# Refining a minibinder against proteophosphoglycan

Target, proteophosphoglycan from Gammaproteobacteria: MSDKLNLSDLAGQVSSNDGKEKKLPPIEKWNPPFSGDLDMRIQRDGKWFYLGSEIKRQALVNLFSGILLREGDDYFLVTPVEKYRIQVEDAPFIAVLVETVEQDGRPCLKFHTNVGDTVVADSEHPIRVALDDATGEPSPYILVRRNLEALISRNVFYQLVDQAEVVSEGSNELVIHSAGCRYSLGRF

Starting binder: MKDFFSGEDDEFIEFLFKMYRKWLEYVKENGADEEDIEYLREMILALEMYSNDKEYVRELLRELLQ

Predicted starting complex, target first:
Amino acid sequence: MSDKLNLSDLAGQVSSNDGKEKKLPPIEKWNPPFSGDLDMRIQRDGKWFYLGSEIKRQALVNLFSGILLREGDDYFLVTPVEKYRIQVEDAPFIAVLVETVEQDGRPCLKFHTNVGDTVVADSEHPIRVALDDATGEPSPYILVRRNLEALISRNVFYQLVDQAEVVSEGSNELVIHSAGCRYSLGRF
Amino acid sequence: MKDFFSGEDDEFIEFLFKMYRKWLEYVKENGADEEDIEYLREMILALEMYSNDKEYVRELLRELLQ
């Protein structure tokens, strides 16, 4: 048991869910007026920028990920008194790890986001894969909380594909199971 | 402890202090249920670990707990 485990890269990003859940603010109770646009951008790779500069302290990113609000295609940071529009390039979160766990005798896919969420893929948190019409390139997502999604990182997506079952009924389809739900990863 | 307001996160932290100040003033003027107050307290406490202006963070906490 040594520092060779190199916990600094993932410190605070993976949380134990056995005795605690991440506490989220009650943003659904808040009805603040629109307060303007904020020069903040969440890049597709999960980095946050304010006034063109990357926010380097991940703990700050994790903290403020809790006050994100999505309305249609728009994203906001909210308090009880303010609502600022921000820019999100793709999804506000990145799923950076996946593990198979057993819950109630079922295998479940448990995802960990770059902002410290854990989420099991199930009927309330589905996996979906969007395909680019021109290139066919997949963009995989999981619903994390409320209506906020995480883009599944390339490395994690390849892990899902490696364990996927091929179903050949008319066309070859890659499928994966979690919590008794079936999700398509695409056809080939 | 360290006086680095020119760091990469300092402008964001300044924005956060302004945002929290407005939130705190709203609570002081209008009240809020215990859940909202507890969350604001946790938000302010989290900034203490990452801010170079720890005394301002403590000031915000003292005002909230009045």

All structures and binding effects here are computed predictions, not measurements.

## The opening loop and the helix faces

Q: Could you tell me whether swapping the binder's aspartate 9 to threonine and tyrosine 39 to leucine improves affinity?

A: No, predicted affinity is steady, so the starting design stays. Thr9 gives up Asp9's contacts, including a salt bridge to target Arg57, but binder Glu8 takes over its backbone hydrogen bonds, perhaps compensating. Leu39 keeps target Pro25 and trades Leu24 for Trp30.

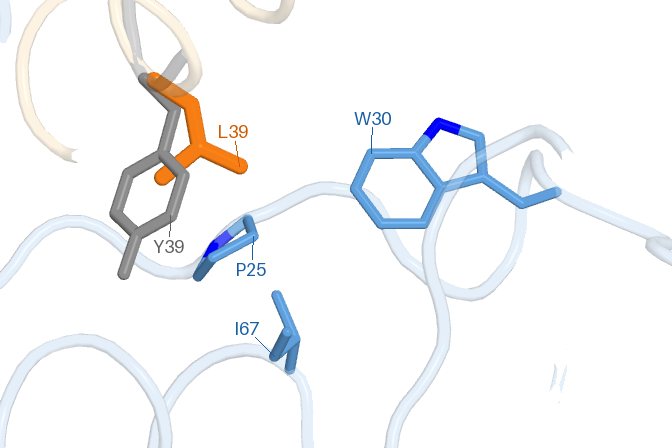
Tyrosine 39 to leucine near target Pro25 and Trp30, with the old side chain gray, the new orange and target residues blue. These views use one predicted model apiece and draw its polar contacts as dashes; the text goes by what most predictions agree on, which may be fewer bonds.

Q: Does phenylalanine 12 to glutamate make this a weaker binder?

A: No, a stronger one in prediction, and it becomes the best design so far. Glu12 still lies against target Tyr50, Ile55 and Phe64 but leaves Met40. Binder Phe15 now reaches target Phe64, while binder Met19 moves to target Ile67. Removing the bulky ring may let these neighbors settle better.

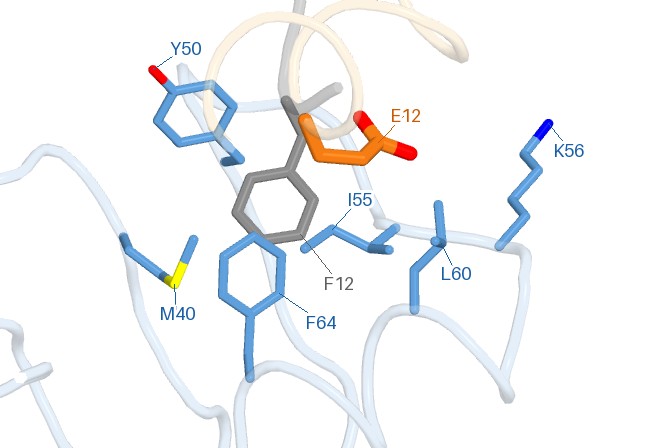
Phenylalanine 12 to glutamate among target Met40, Tyr50, Ile55 and Phe64.

Q: What happens to binding with aspartate 33 to valine?

A: Modelled binding stays level, and the swap is set aside. Valine loses the salt bridge to target Lys29, which seems dispensable, perhaps because binder Glu35 and Asp36 also pair with that lysine.

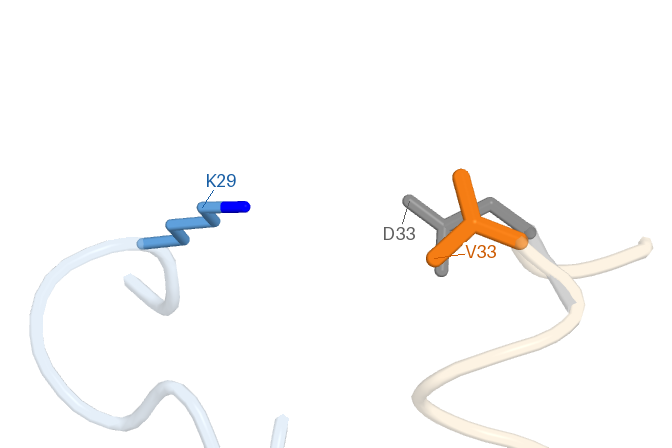
Aspartate 33 to valine near target Lys29.

Q: Do phenylalanine 15 to tyrosine and glutamate 35 to lysine help or hurt?

A: They hurt predicted binding badly. The binder shifts, Tyr15 loses target Tyr84, and Lys35 puts a positive charge where glutamate paired with target Lys29. Either swap could be responsible.

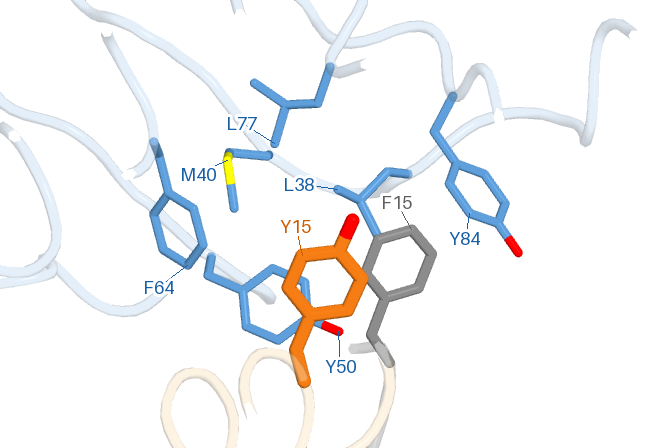
Phenylalanine 15 to tyrosine among target Leu38, Tyr50, Phe64 and Tyr84.

Q: How does binding shift, if at all, with glutamate 8 to leucine?

A: It is predicted to shift sharply downward. The variant cannot be placed reliably on the target. Glu8 has no lasting contact in the best design so far, so contacts do not explain the loss.

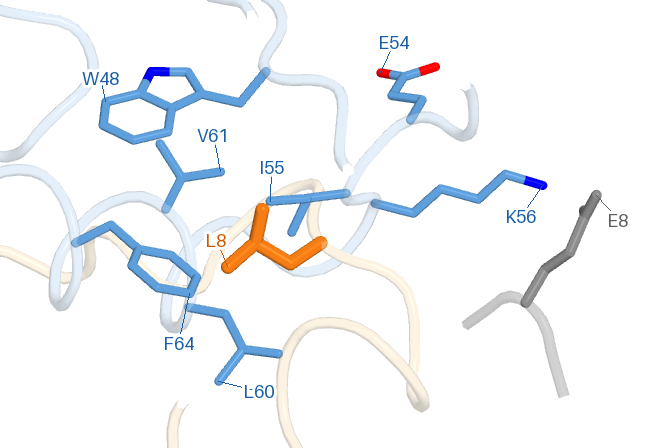
Glutamate 8 to leucine, overlaid on the earlier pose near target Ile55 and Lys56.

Q: Does lysine 18 to arginine make the binder stickier?

A: No, it is modelled as about equally sticky, so lysine stays. Lys18 has no regular partner, whereas arginine forms a salt bridge with target Glu82 and a hydrogen bond to Tyr84. Such polar bonds may barely repay the cost of displacing water.

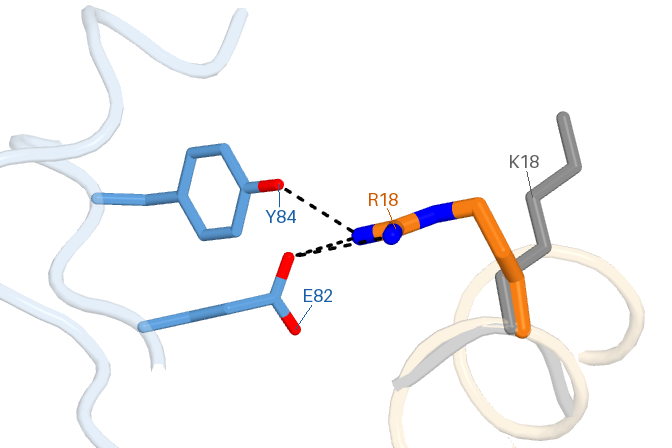
Lysine 18 to arginine beside target Glu82 and Tyr84.

Q: Could you tell me whether tyrosine 39 to leucine alone improves affinity?

A: No, computed affinity is steady, and tyrosine stays. Leucine keeps target Leu24 and Pro25 and adds Lys23. As the binder repositions, its Leu16 and Met19 gain packing while its Lys22 loses a salt bridge to target Glu82, so the changes may cancel.

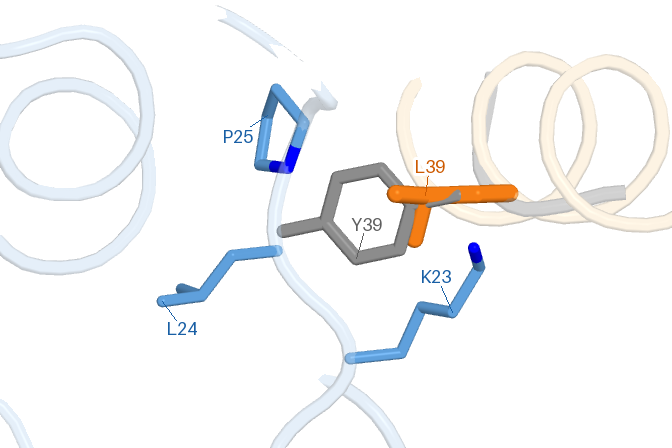
Tyrosine 39 to leucine beside target Lys23, Leu24 and Pro25.

## The hydrophobic center and its polar rim

Q: Does leucine 16 to isoleucine make this a weaker binder?

A: Yes, it is predicted to be weaker. Both side chains touch target Phe64, and binder Asp9 even gains hydrogen bonds, so contacts offer little explanation. Isoleucine branches close to the backbone and may suit this helix less well.

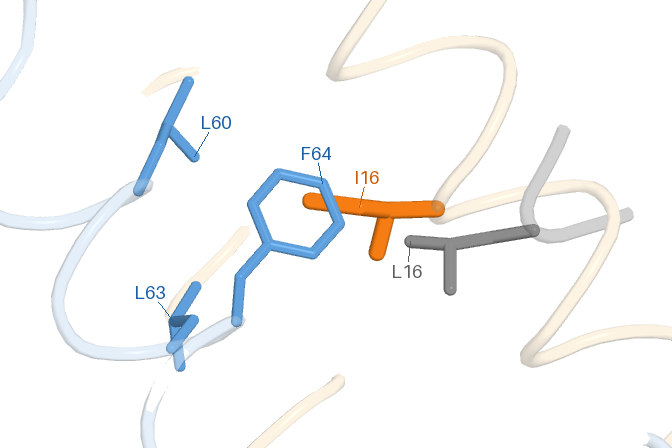
Leucine 16 to isoleucine near target Leu60, Leu63 and Phe64.

Q: What happens when the binder carries glutamate 11 to aspartate and aspartate 36 to serine?

A: Binding is expected to improve, and both swaps join Glu12 in the best design so far. Asp11 still rests on target Tyr50 and Leu51. Ser36 keeps the packing and hydrogen bond with target Trp30 but drops the salt bridge to Lys29. Shorter side chains may make these contacts with less strain, though this step cannot separate the two swaps.

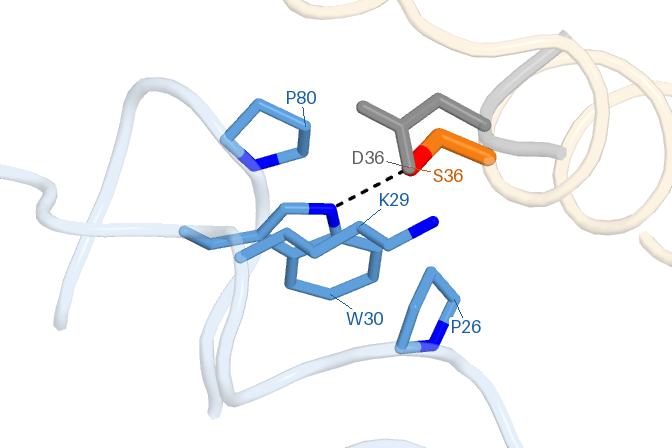
Aspartate 36 to serine beside target Lys29 and Trp30.

Q: Does phenylalanine 15 to leucine help or hurt?

A: It hurts modelled binding. Leucine retains target Leu38, Tyr50 and Phe64 but misses Tyr84. The pose moves, and binder Met19 leaves target Ile67. The broad ring probably spans this hydrophobic patch better.

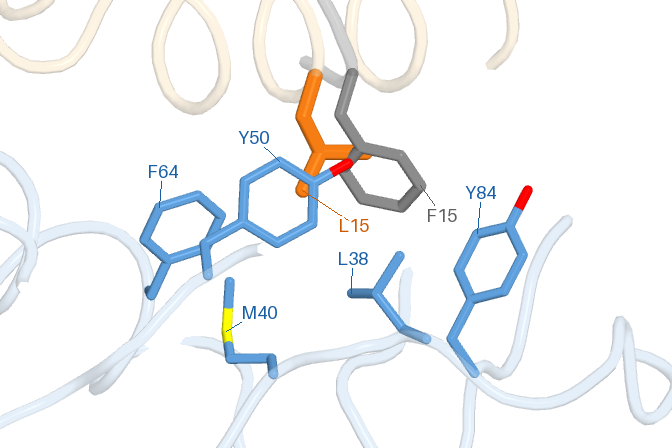
Phenylalanine 15 to leucine among target Leu38, Tyr50, Phe64 and Tyr84.

Q: How does binding shift, if at all, with lysine 18 to arginine plus tyrosine 39 to leucine?

A: Predicted binding shifts far downward. Arg18 finds no stable partner this time, Leu39 loses target Leu24, and binder Glu35 lets go of target Pro26 and Lys29. Swaps tolerated separately in an earlier design need not be tolerated together in this one.

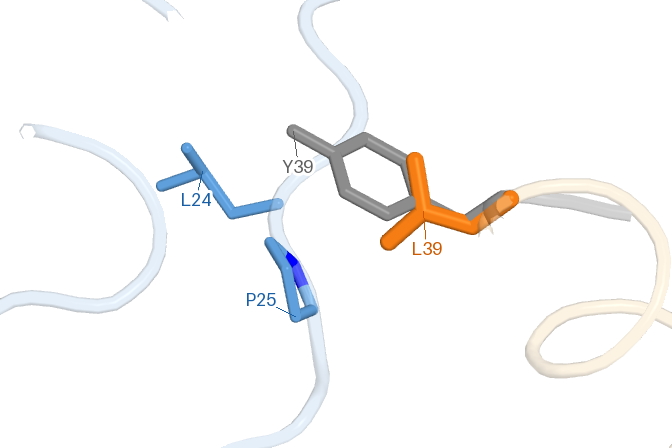
Tyrosine 39 to leucine near target Leu24 and Pro25.

## The second helix and its surroundings

Q: Does glutamate 35 to aspartate make the binder stickier?

A: No, less sticky in prediction. Asp35 pairs with target Lys23, abandoning the Lys29 salt bridge and the packing against Pro26. Since the charge is unchanged, glutamate's extra reach seems to matter.

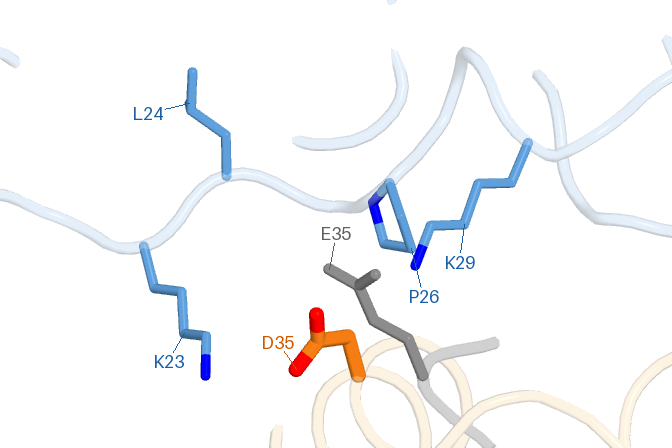
Glutamate 35 to aspartate near target Lys23, Pro26 and Lys29.

Q: Could you tell me whether tyrosine 39 to leucine improves affinity now that the binder has Asp11 and Ser36?

A: No, predicted affinity drops. Leucine holds target Pro25 but not Leu24, and the binder shifts, separating its Asp33 from target Lys29 and its Glu35 from target Pro26. This swap is neutral before Asp11 and Ser36 arrive, suggesting that the design now relies more on the ring.

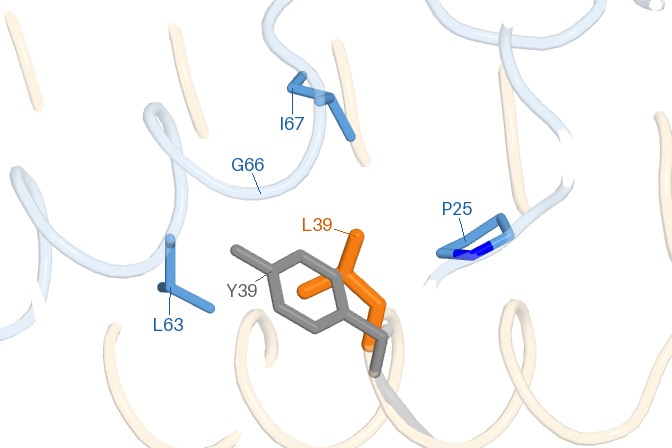
Tyrosine 39 to leucine near target Pro25, Leu63 and Ile67.

Q: Does alanine 46 to tryptophan make this a weaker binder?

A: Yes, far weaker as modelled. Tryptophan keeps target Leu63 and adds Ala59, but binder Tyr50 loses target Leu60. The large ring probably crowds a spot where alanine lets the helix sit close.

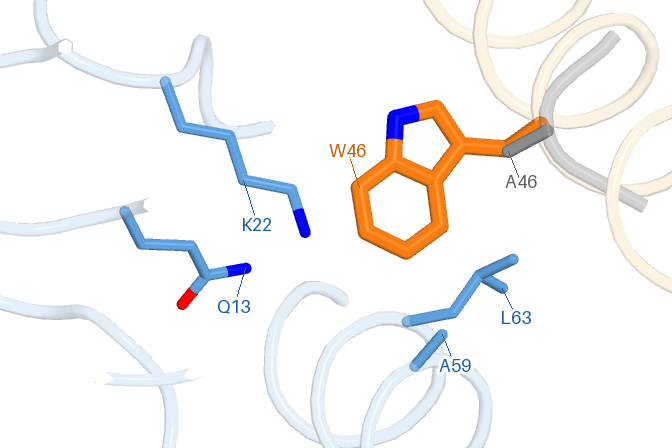
Alanine 46 to tryptophan beside target Ala59 and Leu63.

Q: What happens when the binder carries tyrosine 50 to isoleucine?

A: Binding is expected to stay level, and the swap is not kept. Isoleucine retains target Leu60 and loses Ala59, while a backbone hydrogen bond forms to target Arg57. An aromatic ring appears optional here.

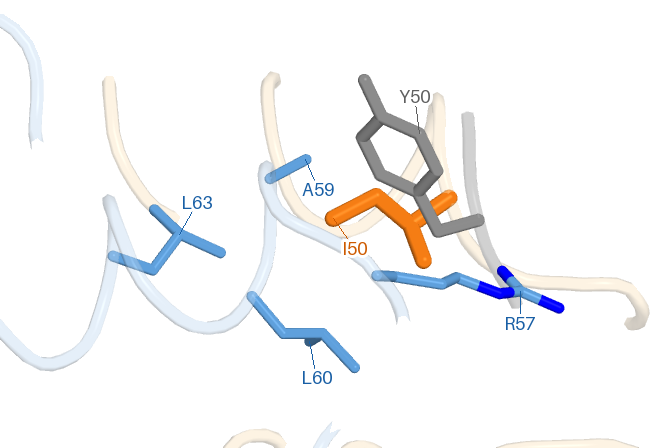
Binder tyrosine 50 to isoleucine near target Arg57, Ala59 and Leu60.

## Contact sites and outlying positions

Q: Do phenylalanine 15 to leucine and glutamate 29 to lysine help or hurt?

A: They hurt computed binding. Leu15 again misses target Tyr84, and binder Met19 loses target Ile67 and Thr79. Binder position 29 makes no lasting contact either way, so the leucine, unfavorable alone, is the likelier cause.

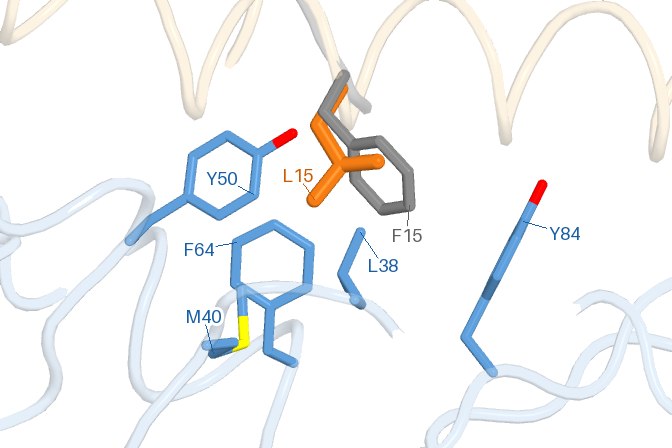
Phenylalanine 15 to leucine near target Leu38, Tyr50, Phe64 and Tyr84.

Q: How does binding shift, if at all, with methionine 1 to asparagine and glutamate 35 to glycine?

A: It is predicted to shift downward. Neither residue at position 1 engages the target. Gly35 loses the salt bridge to target Lys29 and only grazes Pro26, and the binder moves, breaking its Ser36 hydrogen bond to target Trp30. Glycine may also loosen the helix, though its effect is not isolated.

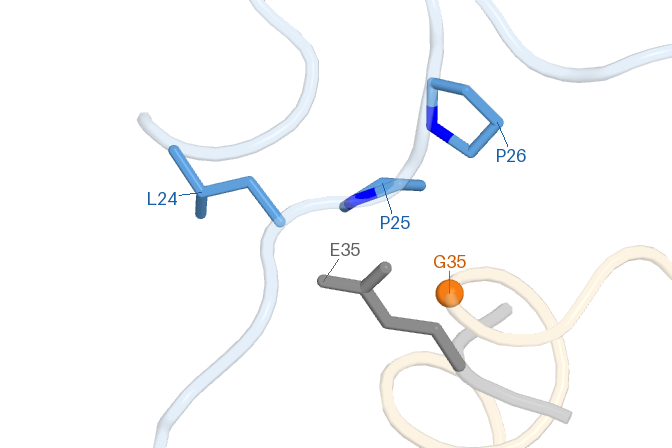
Glutamate 35 to glycine near target Leu24, Pro25 and Pro26.

## The whole interface

The best design overall carries glutamate 11 to aspartate, phenylalanine 12 to glutamate and aspartate 36 to serine. It is predicted to bind far better than the start, with a confidently modelled interface.

Final binder: MKDFFSGEDDDEIEFLFKMYRKWLEYVKENGADEESIEYLREMILALEMYSNDKEYVRELLRELLQ

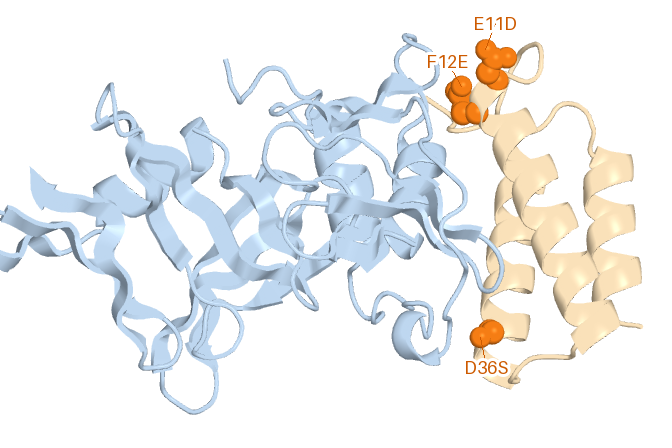
The final complex, with the target pale blue, the binder pale orange and the changed side chains as orange spheres.

The predictions favor a hydrophobic face on the binder's first helix. Phe15 spans target Leu38, Tyr50, Phe64 and Tyr84, with Leu16 also against target Phe64. Binder Met19, Trp23 and Tyr26, never swapped, extend this face toward target Thr79, Pro80 and Val81. At its other end, glutamate is preferred to phenylalanine at position 12.

On the second helix, they favor the long acidic Glu35 reaching target Lys29, aromatic Tyr39 over target Leu24 and Pro25, and small Ala46 against target Leu63. Ser36, hydrogen bonded to target Trp30, is favored in combination with Asp11. Binder positions 18, 33 and 50 each tolerate the single swap tried.

The predictions argue against leucine at 15, isoleucine at 16, a shorter side chain at 35 and bulk at 46, as well as leucine at 39 once Asp11 and Ser36 are present. They also disfavor leucine at 8, even though that position has no lasting target contact in the final design.